The target is a SnoaL-like domain-containing protein from Burkholderia.

Target sequence: MDREQRDEASRRWIQAAAQTPEAQALIALGWQVVSPYGYSHASGWTIERCKIDGEWRTLLWKGLHIYDRFPDPEAAATHHADLTLDRS

Starting nanobody, numbered sequentially along its chain: QVQLQESGGGLVQAGGSLRLSCAASGTDISDLIPGWYRQAPGKERELVAGIDSDDSTEYADSVKSRFTISRDNAKNTVYLQMNSLKPEDTAVYYCAAYDRIYTGELYWGQGTQVTVSS

This is the structural model for those sequences.
Amino acid sequence: MDREQRDEASRRWIQAAAQTPEAQALIALGWQVVSPYGYSHASGWTIERCKIDGEWRTLLWKGLHIYDRFPDPEAAATHHADLTLDRS
Amino acid sequence: QVQLQESGGGLVQAGGSLRLSCAASGTDISDLIPGWYRQAPGKERELVAGIDSDDSTEYADSVKSRFTISRDNAKNTVYLQMNSLKPEDTAVYYCAAYDRIYTGELYWGQGTQVTVSS
């Protein structure tokens, strides 16, 4: 698969991912679907589904720093909300 | 199939400099989000420097102004220039790169030892 075909596949997966109940829950919490594997928030944080040593994990990132891992994106988003609520 | 190979580590006197290289194969480094991490004995692995797709950079506070991350997409390589080295910089340094776009994989190199003697 060449680069153009991979880019088009990525765009299709983003559209499909945004239709899922998980993505809709994340969107309701202020997150945007930005890749087949991830969500971003205006705070500069992201939630990424990362494959590490053959296993998928949900990671909460602060910029380029991996903050912690969570069972699913909603758990990560809920934890992020608790962190940012304390600062507002 | 994707591999990251670090090089450039070694023993150096405090105040000295080293340049680490991370050569990628099996994919284009421009499609990844690379970073340098380090792990000292008894400590958790920490981000030292990262570079995003827009060339914006992030550094650990302990290395700001002393370390510089850079990327050469034509050579498929990420560099870490380490100046004014201190004994507390002693660690195994790992290259890592995340494919946010195509695979979701977070790739790691095997690590290179940096030892800074006083």

Every structure and outcome here is a computer prediction, with no experimental confirmation.

The first design makes Ile101Glu in the binder's CDR3 loop, where the isoleucine only grazes the target's Pro36 and Tyr37. When it comes to predicted binding, things stay about where they were. The mutant cannot be placed on the target with confidence, so what the glutamate does is unclear. The starting sequence remains the working design.

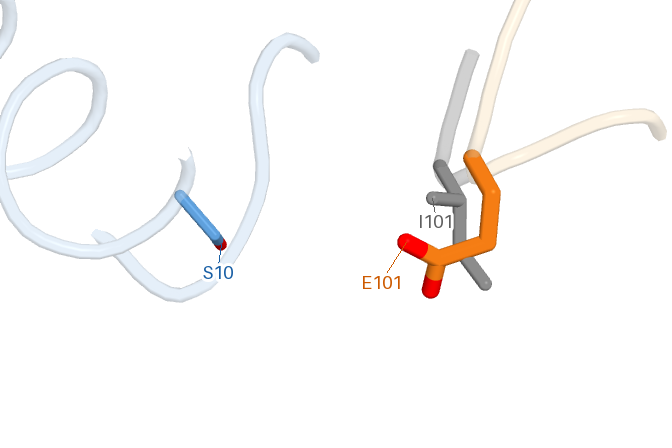
Ile101Glu near the target's Ser10, with the old side chain in gray, the new one in orange and the target in blue. Each close-up shows one of several predicted models, with close polar atoms joined by dashes; the text follows the consensus of the predictions, so the two can differ.

Leu106Phe changes a CDR3 residue that rests against the target's Ile52 and shares a backbone hydrogen bond with its Lys51. Set against the working design, the mutant is predicted to be roughly equivalent, and it is not kept. Phenylalanine preserves those contacts and also reaches the target's Trp61, while the binder's Glu58 picks up the target's His65. The larger ring seems to fit, but the added contacts bring no clear benefit.

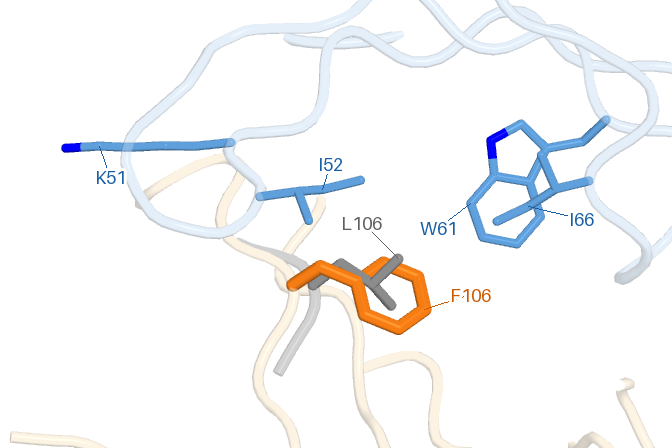
Leu106Phe with the target's Lys51, Ile52, Trp61 and Ile66.

Nearby in CDR3, Gly104 also bonds backbone to backbone with the target's Lys51. If Gly104Leu is introduced, binding is expected to weaken. No reliable arrangement of the complex emerges, so the reason is a guess: where two backbones run this close, there may be too little room for leucine.

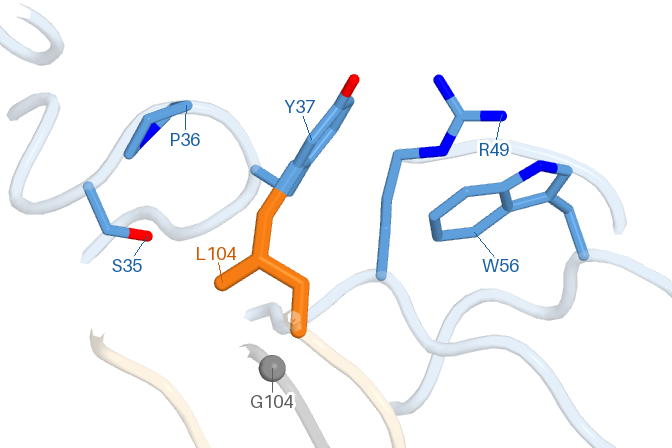
Gly104Leu with the target's Ser35, Pro36, Tyr37, Arg49 and Trp56.

Tyr98Phe removes the hydroxyl from a CDR3 tyrosine. That tyrosine lies against the target's Glu48, Cys50 and Trp61, and hydrogen-bonds to Glu48 and the backbone of Arg49. The mutant's predicted affinity trails that of the working design. Its placement is uncertain, but since only the hydroxyl differs, the lost hydrogen bonding is the likely cause.

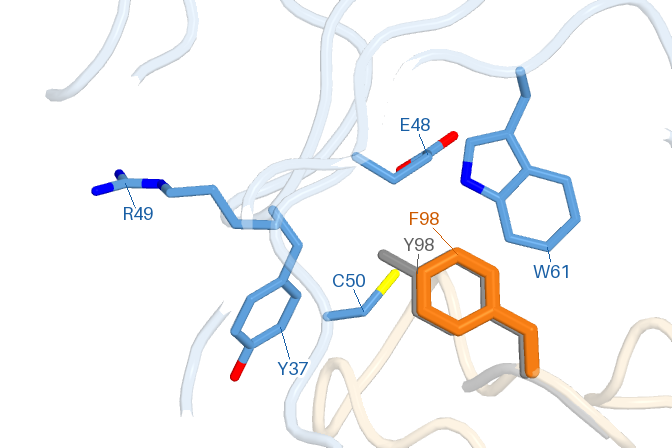
Tyr98Phe with the target's Tyr37, Glu48, Arg49, Cys50 and Trp61.

Asp52Arg reverses a charge in CDR2, where the aspartate touches Leu64 in a target loop. This binder is predicted to bind far more strongly than the working design, and takes its place. Arginine still touches Leu64. Elsewhere, the binder's Glu58 gains contact with the target's Gly63 and a hydrogen bond to His65, and the binder's Leu106 meets the target's Cys50. The longer, positive side chain may help the binder settle against this loop, though it forms no salt bridge with the target to explain so large a gain.

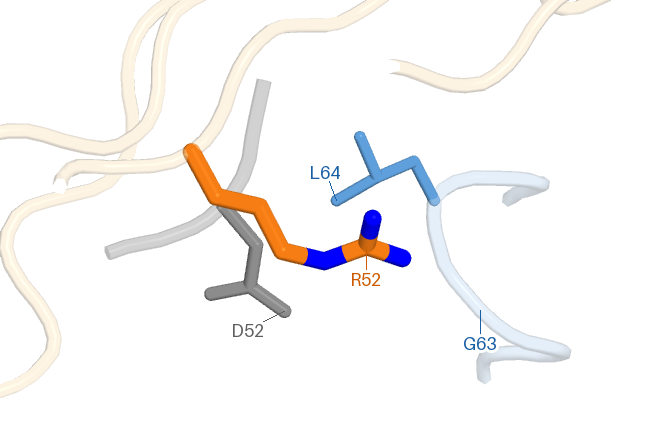
Asp52Arg with the target's Gly63 and Leu64.

Tyr98His puts a smaller, more polar ring in place of the CDR3 tyrosine, which still bonds to the target's Glu48 and lies against Glu48, Cys50 and Trp61. Compared with the working design, the prediction is far worse. Histidine touches only Glu48, with no hydrogen bond. It is probably too short to do the tyrosine's polar job and less suited to the nonpolar surface alongside.

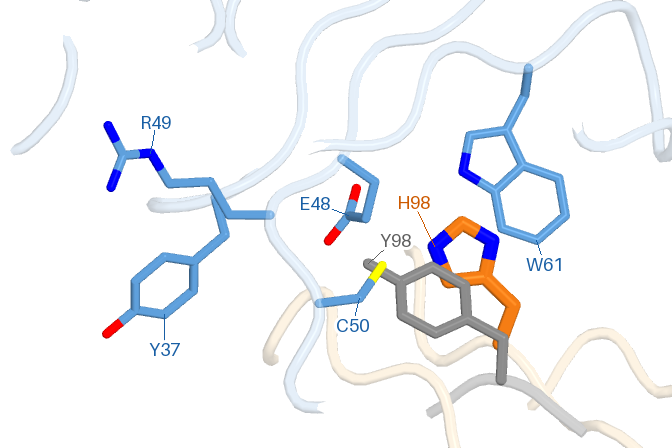
Tyr98His with the target's Tyr37, Glu48, Arg49, Cys50 and Trp61.

Pro34, in CDR1, has no consistent contact with the target. With Pro34Met, predicted binding gets better, and the mutation joins Asp52Arg in the working design. Methionine makes no lasting contact either, but its neighbor Ile33 now leans on the target's Leu64. Meanwhile the binder's Glu58 loses its hydrogen bond to the target's His65, and its Glu105 loses a salt bridge to the target's Lys51. The benefit looks indirect: replacing a rigid proline may let CDR1 take a more suitable shape.

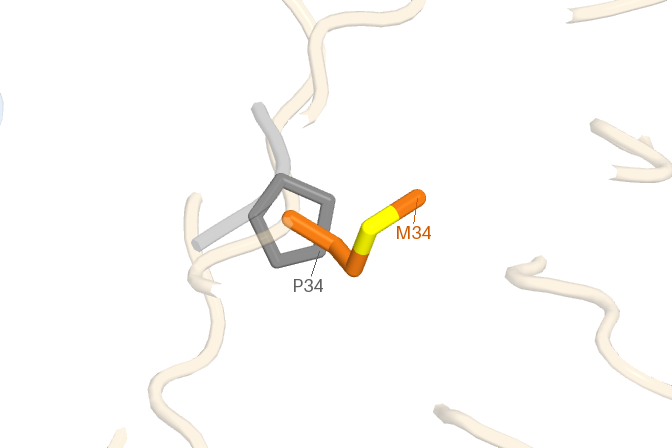
Pro34Met, with no target residue close enough to draw.

Gly50, in CDR2, just brushes the target's Leu64. Gly50Thr comes out far worse than the working design in predicted binding. The complex is too uncertain to read contacts from. One possibility is that a branched side chain fills space that Leu64 needs.

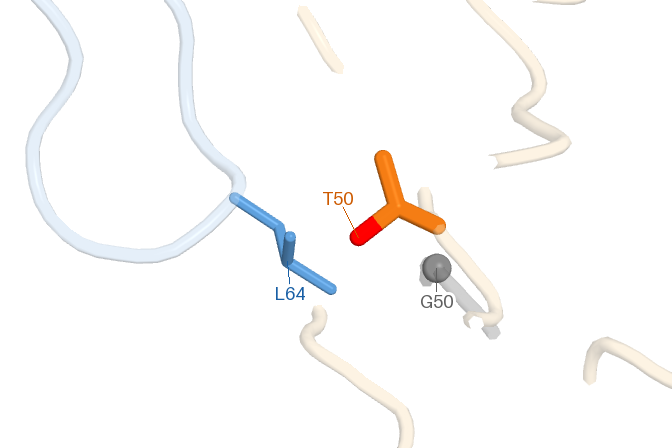
Gly50Thr with the target's Leu64.

Ser53 is also in CDR2, but does not regularly touch the target. If Ser53Ile is introduced, binding is predicted to stay about the same, and the serine is retained. Isoleucine finds no partner either, which probably explains why the position tolerates it. A salt bridge between the binder's Asp31 and the target's Arg3 disappears at no evident cost.

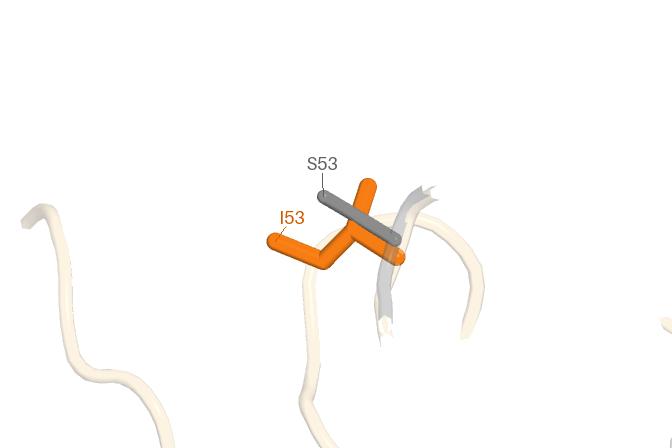
Ser53Ile, with no target residue near enough to show.

Tyr98Leu trades the CDR3 ring that engages the target's Glu48, Cys50 and Trp61 for a branched hydrocarbon. The computed affinity falls short of the working design's. Leucine keeps only the contact with Trp61. A greasy side chain apparently serves the nonpolar part of this site while offering nothing to the acidic Glu48.

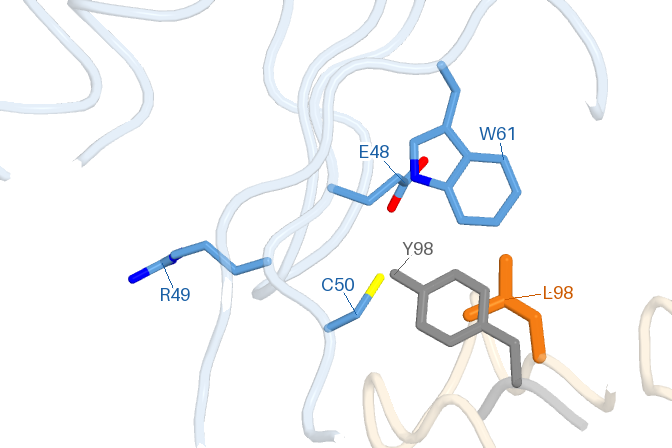
Tyr98Leu with the target's Glu48, Arg49, Cys50 and Trp61.

Leu106Ile moves the branch point of a CDR3 side chain that now sits against the target's Cys50 and Ile52, with its backbone bonded to Lys51. This binder is modelled as binding more weakly than the working design. Isoleucine holds all those contacts and adds the target's Trp61, while the binder's Asp31 loses a salt bridge to the target's Arg6. The local contacts do not explain the drop, though branching next to the backbone may fit less comfortably than leucine or phenylalanine does.

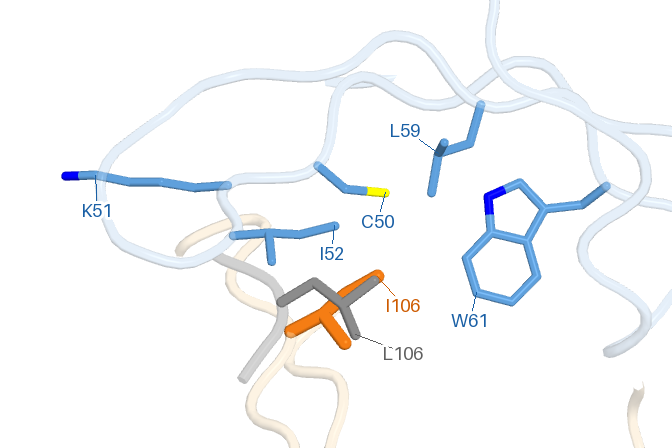
Leu106Ile with the target's Cys50, Lys51, Ile52, Leu59 and Trp61.

Tyr102 in CDR3 rests on Arg6 in a target helix, and its backbone hydrogen-bonds to the target's Tyr37. Making Tyr102Lys would be expected to leave binding essentially untouched, so the working design stands. Lysine keeps the backbone bond but gives up Arg6, and the binder's Asp31 loses its salt bridges to the target's Arg3 and Arg6. Contacts with this helix seem to contribute little.

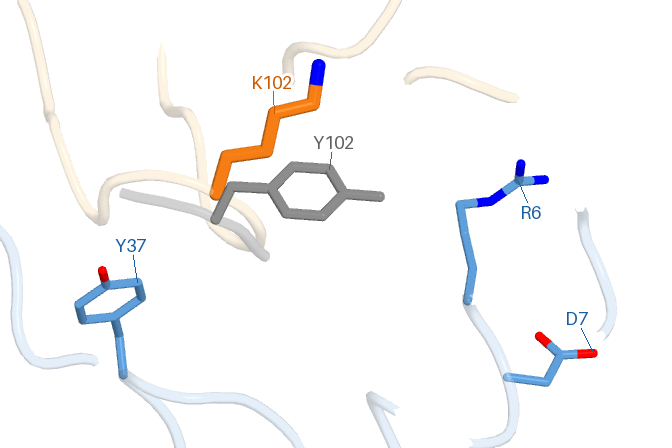
Tyr102Lys with the target's Arg6, Asp7 and Tyr37.

In CDR2, Glu58 lies along the target's Gly63 and Leu64 and hydrogen-bonds to the Leu64 backbone. When it comes to Glu58Tyr, predicted binding gets much worse. There is no dependable picture of the new complex. A bulky ring plausibly cannot reproduce the way the carboxylate meets this loop's backbone.

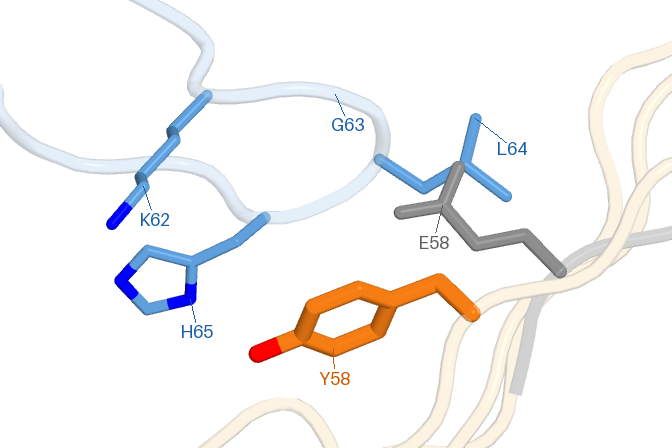
Glu58Tyr with the target's Lys62, Gly63, Leu64 and His65.

Gly104Ser adds a small polar side chain to the CDR3 glycine whose backbone pairs with the target's Lys51. Next to the working design, it is predicted to be about equivalent, and it is not carried forward. Serine keeps the pairing, touches the target's Tyr37 and Trp56, and bonds to the backbone of its Arg49. Losses may offset these gains: the binder's Asp31, Tyr102 and Leu106 lose links to the target's Arg3, Tyr37 and Cys50, respectively. The position seems to have room for serine but not leucine.

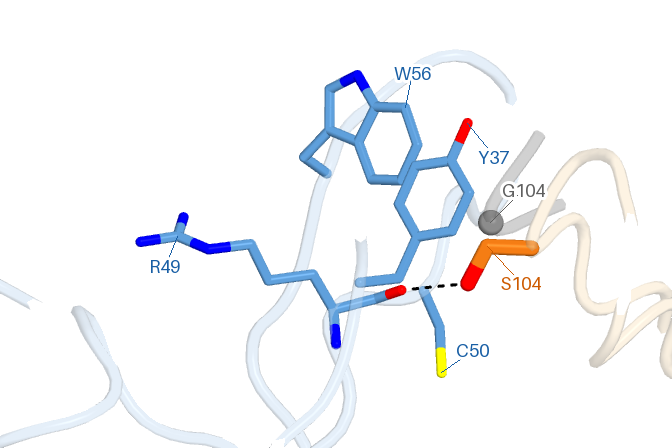
Gly104Ser with the target's Tyr37, Arg49, Cys50 and Trp56.

Arg52Asp restores the original CDR2 residue, now alongside Met34, in place of the arginine that touches the target's Leu64. If it is introduced, binding is predicted to weaken sharply. Aspartate hardly reaches Leu64, and the binder's framework Trp108 loses contact with the target's Ile66, although the binder's Glu105 regains its salt bridge to the target's Lys51. Arginine again appears to help seat the binder, and Met34 does not make up for its absence.

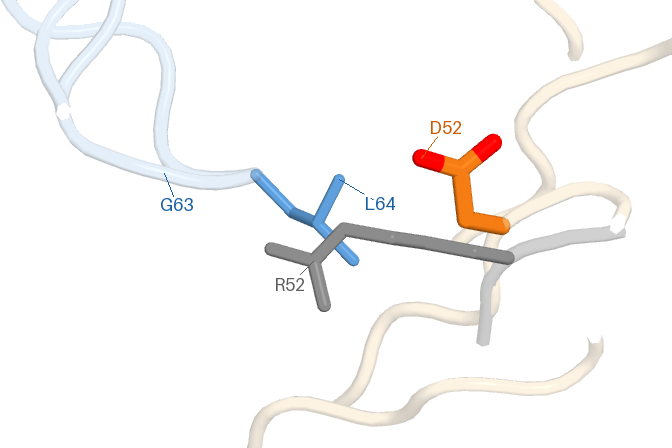
Arg52Asp with the target's Gly63 and Leu64.

Tyr98Lys places a positive charge where the CDR3 tyrosine bonds to the target's Glu48 and covers Cys50 and Trp61. The predicted affinity trails that of the working design. Lysine touches Glu48 and Cys50, but misses Trp61 and forms no salt bridge. An opposite charge on a flexible chain is apparently no substitute for a hydroxyl held in place by a ring.

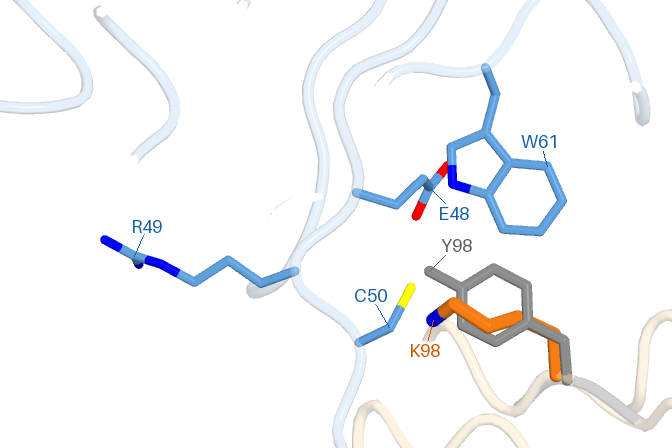
Tyr98Lys with the target's Glu48, Arg49, Cys50 and Trp61.

Thr103Ala trims a CDR3 residue that only skims the target's Tyr37 and Trp56. This binder is predicted to bind far more weakly than the working design. Alanine skims the same residues, but neighboring Tyr102 loses its backbone hydrogen bond to the target's Tyr37. That bond also vanishes with Gly104Ser at no net cost, so it is an incomplete explanation. Threonine may help hold the loop in shape.

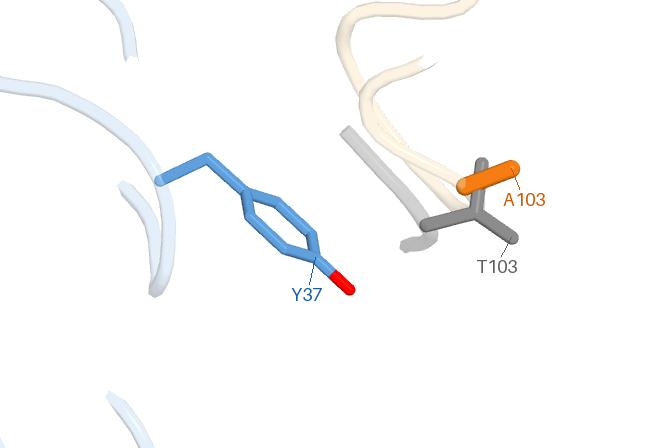
Thr103Ala with the target's Tyr37.

Asp31 in CDR1 forms salt bridges with the target's Arg3 and Arg6. Making Asp31Gly would leave binding much as it is, according to the prediction, and the mutation is not adopted. Glycine has no persistent contact with the target. The salt bridges probably add little, as is common for charge pairs that compete with water.

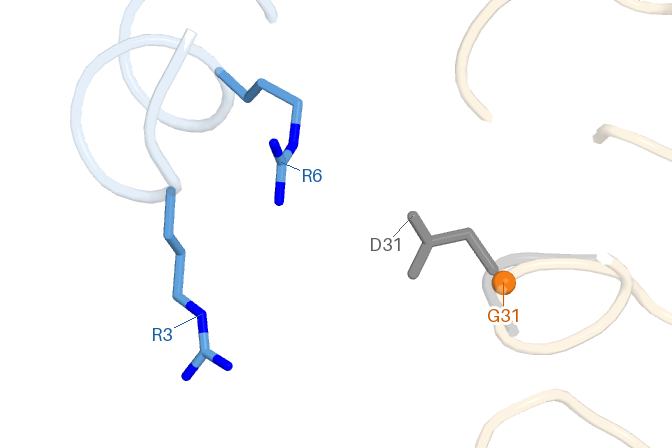
Asp31Gly with the target's Arg3 and Arg6.

The best design overall is Asp52Arg/Pro34Met. It is predicted to bind far better than the starting nanobody, with moderate confidence in the modelled interface.

Final sequence: QVQLQESGGGLVQAGGSLRLSCAASGTDISDLIMGWYRQAPGKERELVAGIRSDDSTEYADSVKSRFTISRDNAKNTVYLQMNSLKPEDTAVYYCAAYDRIYTGELYWGQGTQVTVSS

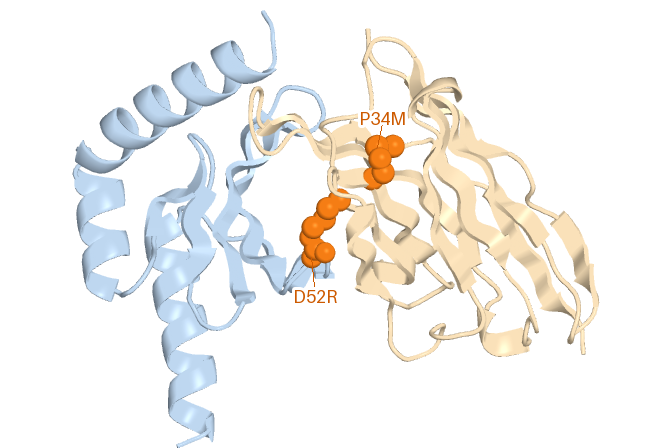
The final complex, with the target in pale blue, the binder in pale orange and the Asp52Arg/Pro34Met side chains as orange spheres.

The predictions favor a binder that lays CDR3 along the target strand running from Glu48 to Ile52. Binder position 98 wants tyrosine, which combines a hydrogen bond to the target's Glu48 with a ring against Cys50 and Trp61; phenylalanine, histidine, leucine and lysine all fare worse. The binder's Arg100 adds a salt bridge to the same glutamate, though its importance is untested. Binder positions 104 and 106 pair with the target's Lys51 backbone. The first should stay small, as glycine or serine, and the second does better with leucine or phenylalanine than with isoleucine. Thr103 is worth keeping despite its slight contact.

The other key patch is the target loop around Leu64, which is flanked by the binder's framework Tyr37, Leu47 and Trp108. Here the predictions favor a binder with arginine over aspartate at 52, glutamate over tyrosine at 58 and glycine over threonine at 50, with methionine at 34 probably helping indirectly. Binder positions 31, 53, 101 and 102 tolerate the mutations tried, and salt bridges to the target's Arg3 and Arg6 look dispensable. The changes to avoid are those that crowd the binder's glycines at the interface, remove the hydrogen bonding of Tyr98 or Glu58, trim Thr103 or return aspartate to position 52.